# A minibinder against an archaeal winged helix-turn-helix transcriptional regulator

Target sequence: MIQNYNGYRVLQEFMEHPLKGYKLRELSRILKLGLPSVSKYVKELEKEGIIELQTFHGTRLYFANRESEKFKIHKIFHNRIKLLESGVIEHIQKELSYPTIILFGSRSRGDDTEKSDYDIAAFGSEIRNLNLDEYERKIKSPIQLVTFNIEEFQRLKELRPGLLLNIMEGIKLSGNSLNVFRKIHDKTFKI

Starting binder sequence: NEEIIKELKKISDEIVEALKELADAIKEAKDEGDGETAEEIKIIHNQLFPVLIMVEIQIFKLQRQ

Predicted starting complex, target first:
């Protein structure tokens, strides 16, 4: 619904190609929007500091402002939506018996590019390999899935605490601890 | 503060032990050919694991203060 708003479609183009510079006429052509509308939305985004005008090889081009916290927040949301719409999170849930799933790395921080992987950690799986080719084609980016059982988590904590910290600073996509409390109570008390 | 971190580490150790016991119970159920019980325990195991992750995140946050 919000993704069909024309102002958001302009922002979405910058998020899909965060290193690309655009002329207004190019955006008008790509998005099939009138030049006055594109100019209005680009100026609004520039005023918010989400994009910026730069001179590149003598040409004035609009670029994503990748240092902007507002841009990063939108990029993070965009990355999460792409994962959800691809169906890959649901696939991992079903195949790995609902592990804890964390998106980490650049896609979780909003400083990713087109070439960035989606880095995903899954905790609570003995399965090491899952074919994700279909989903990688849908999102047009590699997906790097790493899985951990409890012993591997303990070794990660002991031997690679920097990696564990990077993962824990990520975004939890699955794993609702409130459901655990209810189910433990029911099983323990045979309700 | 150091007392809170100490209590969270104790909770973390207790959850780790619980997860190891559940993992052993999964293996025992599989060895007995009871795949239905093994899957039920695996679901419980995987619903407890995020509690451990949350506790560890909280420990790291407090240690950085």
């Amino acid at each position: 619904m919000i993704q069909n708003y024309n102002g958001y479609r302009v922002l979405q183009e910058f998020m899909e190609h965060p290193l690309k510079g655009y002329k207004l006429r190019e955006l008008s052509r790509i998005l099939k929007l009138g030049l006055p509308s594109v100019s209005k939305y680009v100026k609004e985004l520039e005023k918010e500091g989400i994009i910026e005008l730069q001179t590149f090889h003598g040409t004035r081009l609009y670029f994503a402002n990748r240092e902007s916290e507002k841009f990063k927040i939108h990029k993070i949301f965009h990355n999460r939506i792409k994962l959800l719409e691809s169906g890959v999170i649901e696939h991992i849930q079903k195949e790995l018996s609902y592990p804890t799933i964390i998106l980490f790395g650049s896609r979780s921080r909003g400083d990713d590019t087109e070439k960035s992987d989606y880095d995903i950690a899954a905790f609570g799986s003995e399965i090491r390999n899952l074919n994700l080719d279909e989903y990688e084609r849908k999102i047009k980016s590699p997906i790097q899935l790493v899985t951990f059982n409890i012993e591997e988590f303990q070794r990660l904590k002991e031997l690679r605490p920097g990696l564990l910290l990077n993962i824990m600073e990520g975004i939890k996509l699955s794993g609702n601890s409130l459901n655990v409390f209810r189910k433990i109570h029911d099983k323990t008390f045979k309700i | 503060n150091e007392e809170i971190i100490k209590e969270l580490k104790k909770i973390s150790d207790e959850i780790v032990e619980a997860l190891k016991e559940l993992a052993d119970a999964i293996k025992e159920a599989k060895d007995e050919g009871d795949g239905e019980t093994a899957e039920e325990i695996k679901i419980i195991h995987n619903q407890l694991f995020p509690v451990l992750i949350m506790v560890e995140i909280q420990i790291f946050k407090l240690q950085r203060q």

The site on the regulator combined hydrophobic side chains (F123, I150, F153, L165, M168), loop backbone around S97 and G124, and charged residues (K157, E169, K172). The 65-residue binder faced it with two helices, chiefly the second. All structures and binding outcomes described here were predicted by a model rather than measured.

## 1. Position 44

Substituting I to W at position 44, in helix 2, left predicted binding essentially unchanged. The isoleucine had no consistent partner, whereas tryptophan reached target V180. The added contact brought no evident benefit, and the starting design remained the current lead.

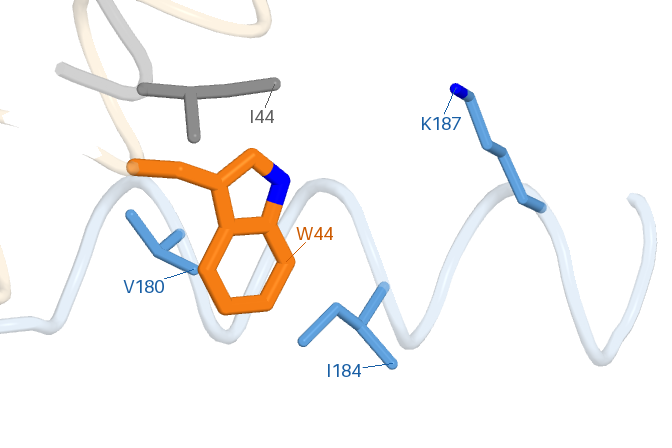
I to W at position 44 near target V180, I184 and K187, with the old side chain gray, the new one orange and target residues blue. Each close-up shows one of several predicted models, with close polar atoms joined by dashes; the text follows the consensus of the predictions, so the two can differ.

## 2. Position 20

With K to D at position 20, in helix 1, the modelled interface deteriorated, and the variant was dropped. Lysine had rested against target I150, which aspartate only grazed. The shorter side chain or the reversed charge may have been responsible.

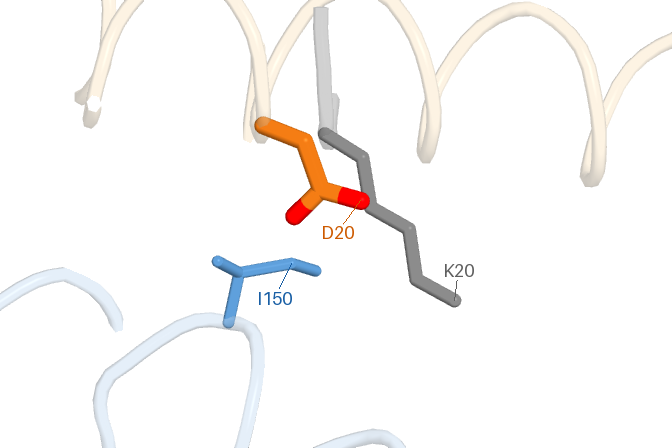
K to D at position 20, beside target I150.

## 3. Position 56

Changing E to L at position 56, in helix 2, reduced predicted binding, so glutamate stayed. Leucine still met target F153 but could not form the salt bridge to target K157. Binder N46 also lost its hydrogen bond to the target G124 backbone. Either loss may have mattered, and new salt bridges from binder K30 and K42 to target E126 evidently did not compensate.

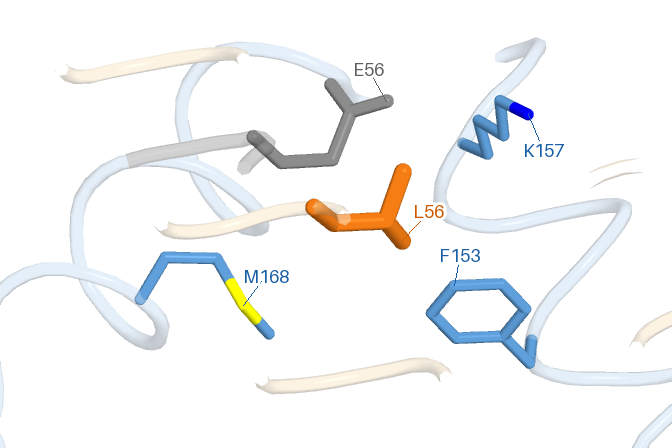
E to L at position 56, with target F153, K157 and M168.

## 4. Position 49

The variant with F to T at position 49 was far less likely to bind, by the model, and was discarded. From the middle of helix 2, phenylalanine had contacted target F123, G124, N149, I150 and F153. With threonine, the binder could not be placed reliably. The large ring probably served as an anchor that a small polar side chain could not replace.

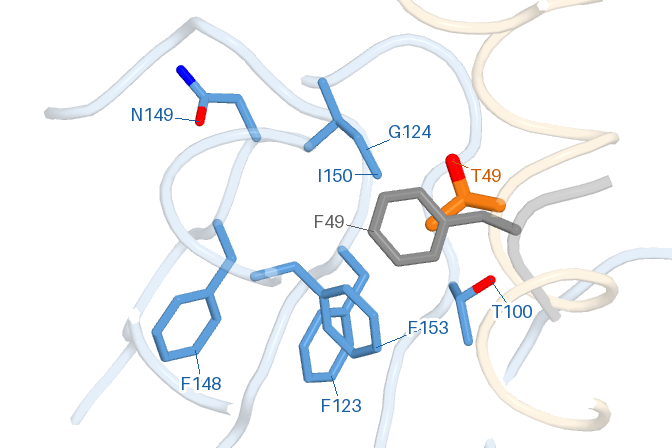
F to T at position 49, among target F123, G124, N149, I150 and F153.

## 5. Position 50

Substituting P to A at position 50 improved the modelled interface, and this variant became the current lead. Both residues lay against target G175. Elsewhere, binder N46 gained a hydrogen bond to the target L96 backbone and binder I53 reached target T100, although binder K20 loosened from target I150. Proline lacks the amide hydrogen that a regular helix needs, so alanine may have let helix 2 sit better in the site.

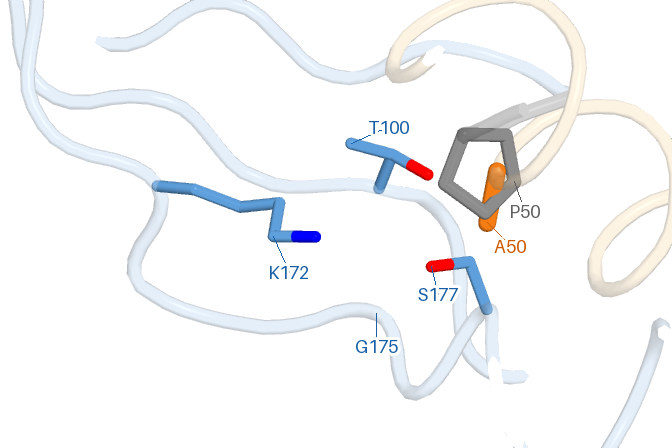
P to A at position 50, with target T100, K172, G175 and S177.

## 6. Positions 20, 46, 49 and 50

This variant combined K to R at position 20, N to V at position 46, F to L at position 49 and A to D at position 50. Predicted binding fell sharply, and none was kept. The model found no dependable arrangement for the complex. Plausibly, valine forfeited asparagine's hydrogen bonds, leucine filled less space than phenylalanine, and aspartate pressed a charge against target G175, but the individual effects could not be separated.

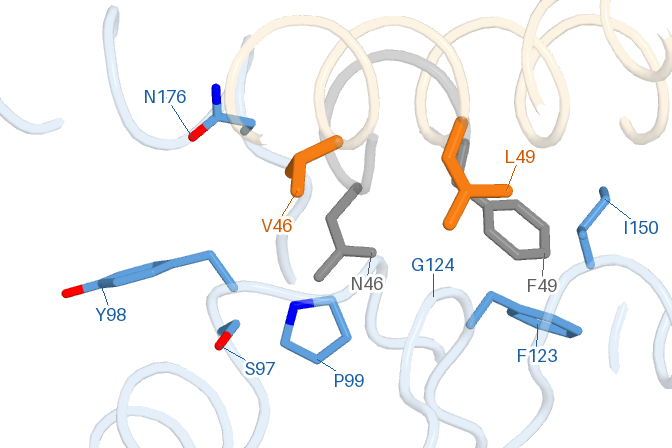
F to L at position 49 and N to V at position 46, with target S97, P99, F123, G124 and I150.

## 7. Position 54

After M to V at position 54, in helix 2, predicted binding was about the same, and the current lead stood. Methionine had only brushed target S177, and valine was similarly loose against target K172. Neither nonpolar side chain seemed to offer these polar neighbours much.

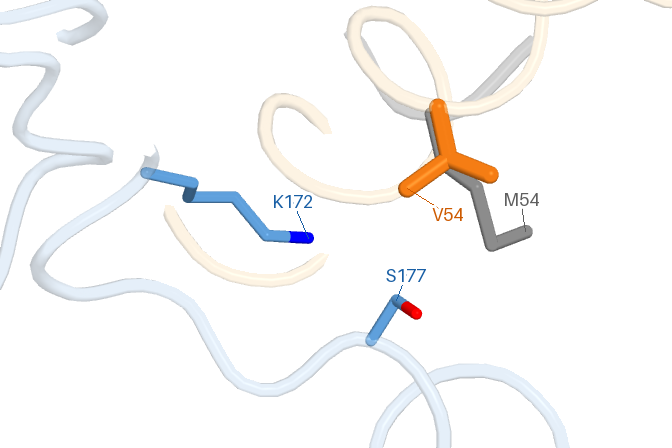
M to V at position 54, with target K172 and S177.

## 8. Position 54

Changing M to D at position 54 made the design more likely to bind, by the model, and it became the current lead. In place of methionine's marginal contact, aspartate formed a salt bridge with target K172 and a hydrogen bond with target S177. Together with the valine result, this suggested that the gain came from polar pairing rather than simply from a smaller side chain.

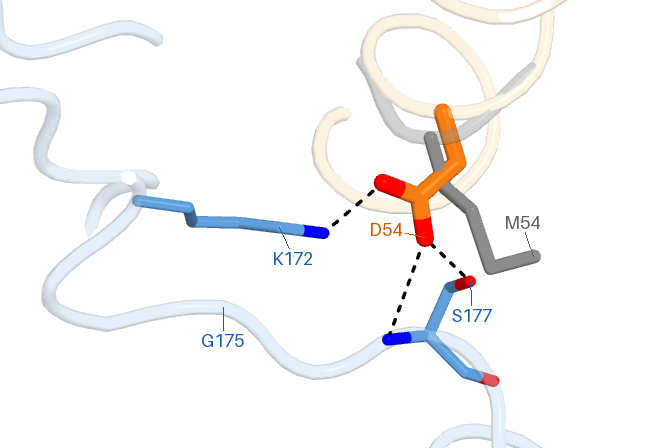
M to D at position 54, with target K172, G175 and S177.

## 9. Position 53

With I to R at position 53, in helix 2, the modelled interface deteriorated severely, so isoleucine was retained. It had nestled among target T100, F123, F153 and M168, whereas the arginine variant had no trustworthy placement. This largely hydrophobic patch probably could not accommodate a long, charged side chain.

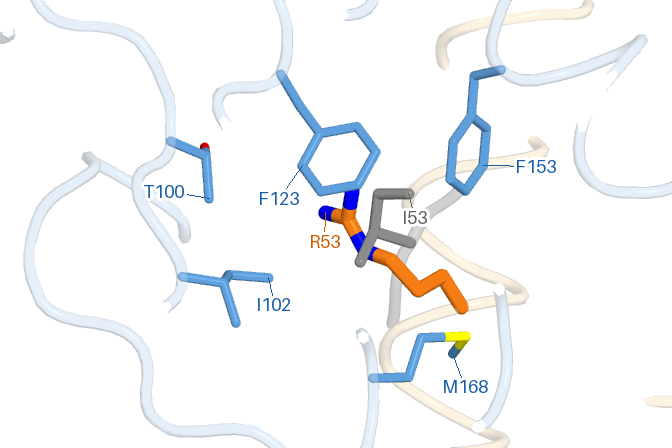
I to R at position 53, among target T100, I102, F123, F153 and M168.

## 10. Positions 12, 20, 56 and 57

This variant combined S to A at position 12, K to Y at position 20, E to Q at position 56 and I to M at position 57. Predicted binding improved, and all were carried into the current lead.

In helix 1, A12 lost serine's faint contact with target K157, and Y20 lay against target I150, whereas lysine had hydrogen-bonded to target Q154. In helix 2, Q56 kept target F153 but gave up the salt bridge to K157, while M57 touched target I102 as well as M168. Binder F60 also exchanged contact with target E169 for L164 and M168. Broader hydrophobic packing may explain the gain, though no single substitution could be credited. The salt bridge at position 56 was dispensable in this setting.

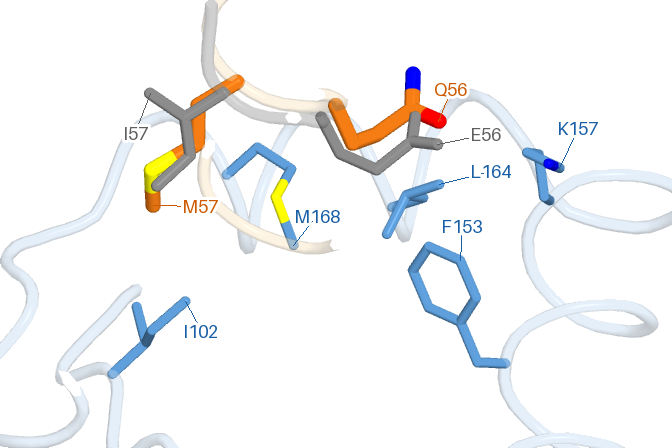
E to Q at position 56 and I to M at position 57, with target I102, F153, K157, L164 and M168.

## 11. Positions 20, 46, 47 and 64

Here Y to L at position 20 came with N to R at position 46, Q to V at position 47 and R to E at position 64. By the model, the variant was much less likely to bind, and it was set aside.

Binder L20 still met target I150, and R46 preserved the hydrogen bonds to the target backbone, though not the contact with P99. Binder V47 lost glutamine's packing against target F181, and binder E39 lost its hydrogen bond to target S97. At position 64, a salt bridge to target E169 gave way to neighbouring negative charges. That repulsion was a plausible contributor, but it was not tested alone.

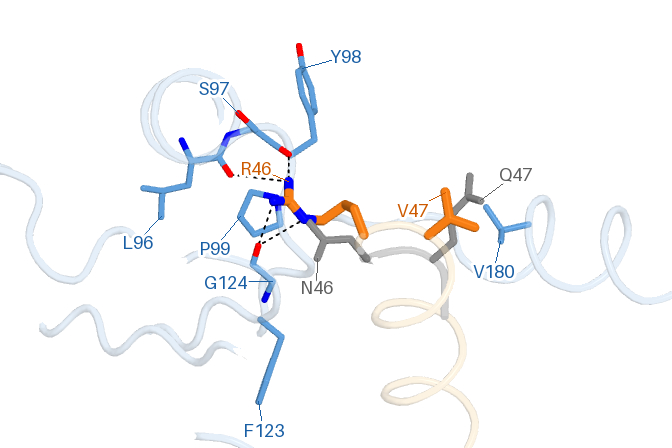
N to R at position 46 and Q to V at position 47, with target L96, S97, P99, G124 and V180.

## 12. Position 39

Substituting E to H at position 39, in helix 2, made no clear difference to predicted binding and was not adopted. Histidine lost glutamate's hydrogen bond to target S97. New contacts may have offset this: binder I43 met target S97, and binder V51 and D54 engaged target S177.

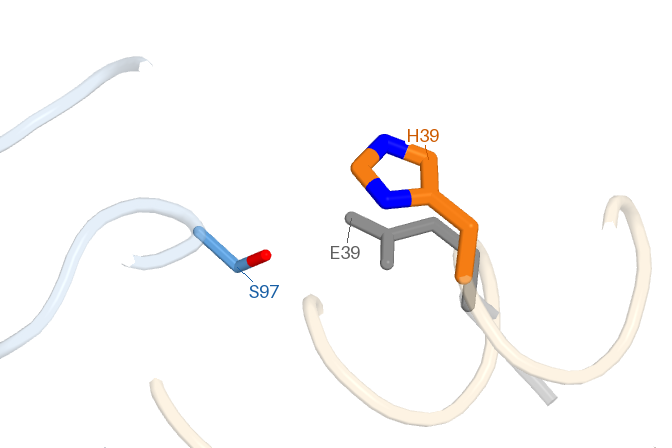
E to H at position 39, beside target S97.

## 13. Position 16

With V to A at position 16, in helix 1, the modelled interface held about level, and valine stayed. Valine had leaned on target I150 and Q154, which alanine scarcely reached. This packing therefore appeared to contribute little.

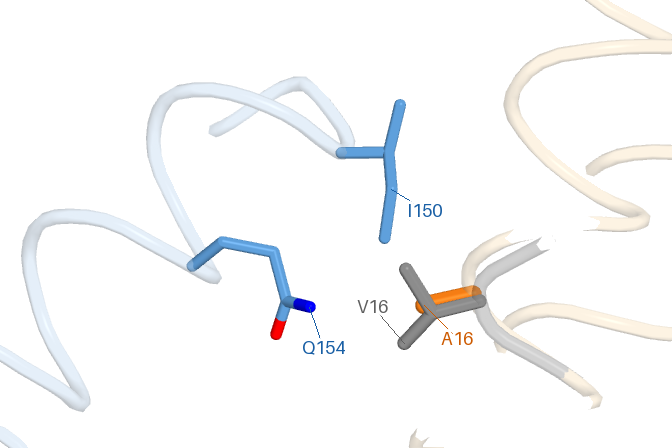
V to A at position 16, with target I150 and Q154.

## 14. Positions 20, 47, 54 and 60

This variant joined Y to L at position 20, Q to K at position 47, D to T at position 54 and F to V at position 60. Predicted binding was roughly unchanged, so the current lead stood.

Binder L20 kept target I150, while K47 lost target F181. Binder T54 replaced the salt bridge to target K172 with a hydrogen bond, and V60 held target L165 and M168 but not L164. Most contacts thus survived in some form, which may explain the tolerance, although opposing effects could also have cancelled.

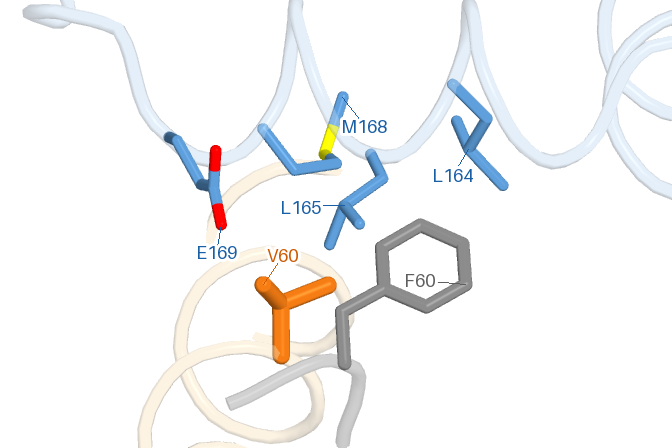
F to V at position 60, with target L164, L165, M168 and E169.

## 15. Position 46

Changing N to D at position 46, in helix 2, greatly reduced predicted binding, and the variant was rejected. Asparagine had hydrogen-bonded to the backbone of target L96, S97 and G124. Aspartate bonded to target S125 instead, and binder V16 and E39 lost their contacts with target I150 and S97, respectively. Asparagine's amide can donate hydrogen bonds to backbone carbonyls, whereas the similarly sized carboxylate only accepts them, which probably explains the loss.

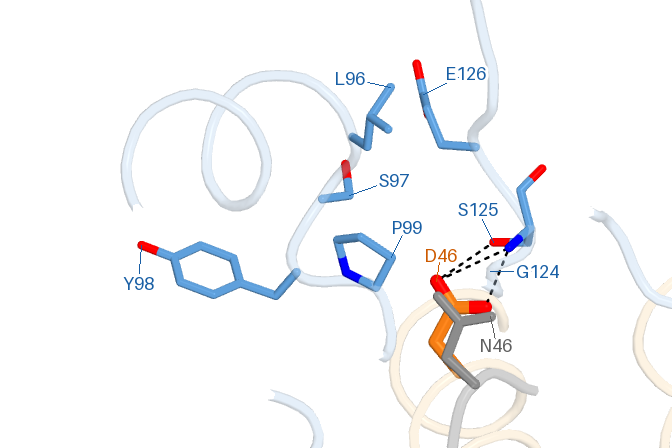
N to D at position 46, with target L96, S97, P99, G124 and S125.

## The final design and what the target wants

The best design was variant 10, which was far more likely to bind than the starting design, by the model. It carried the new residues A12, Y20, A50, D54, Q56 and M57.

Final binder sequence: NEEIIKELKKIADEIVEALYELADAIKEAKDEGDGETAEEIKIIHNQLFAVLIDVQMQIFKLQRQ

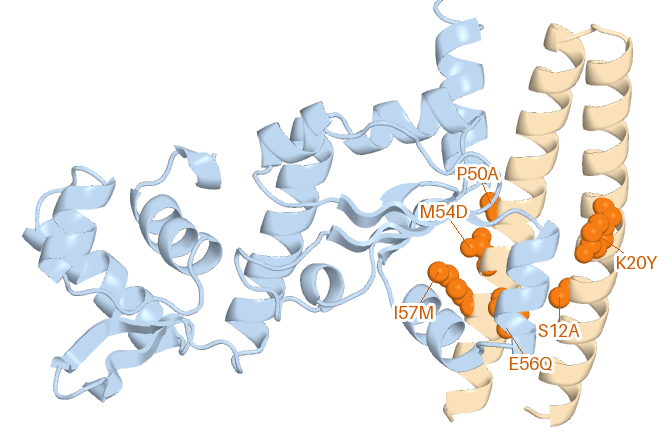
The final complex, with the target pale blue, the binder pale orange and side chains that differ from the start shown as orange spheres.

The predictions favored an interface carried by binder helix 2. Its core was a large aromatic residue at position 49 and a hydrophobic one at 53, both against target F123 and F153, with asparagine at 46 bonding to the target's loop backbone. Alanine was preferred to proline at 50, and position 54 favored a polar partner for target K172, most clearly aspartate. Hydrophobic packing at 20, 57 and 60, and arginine at 64 opposite target E169, belonged to the best design, but their separate contributions were not established. Positions 16, 39 and 44 tolerated the substitutions tried.

The predictions argued most strongly against a small polar residue at 49, a long charged one at 53 and aspartate at 46. They also disfavored aspartate at 20 and leucine at 56.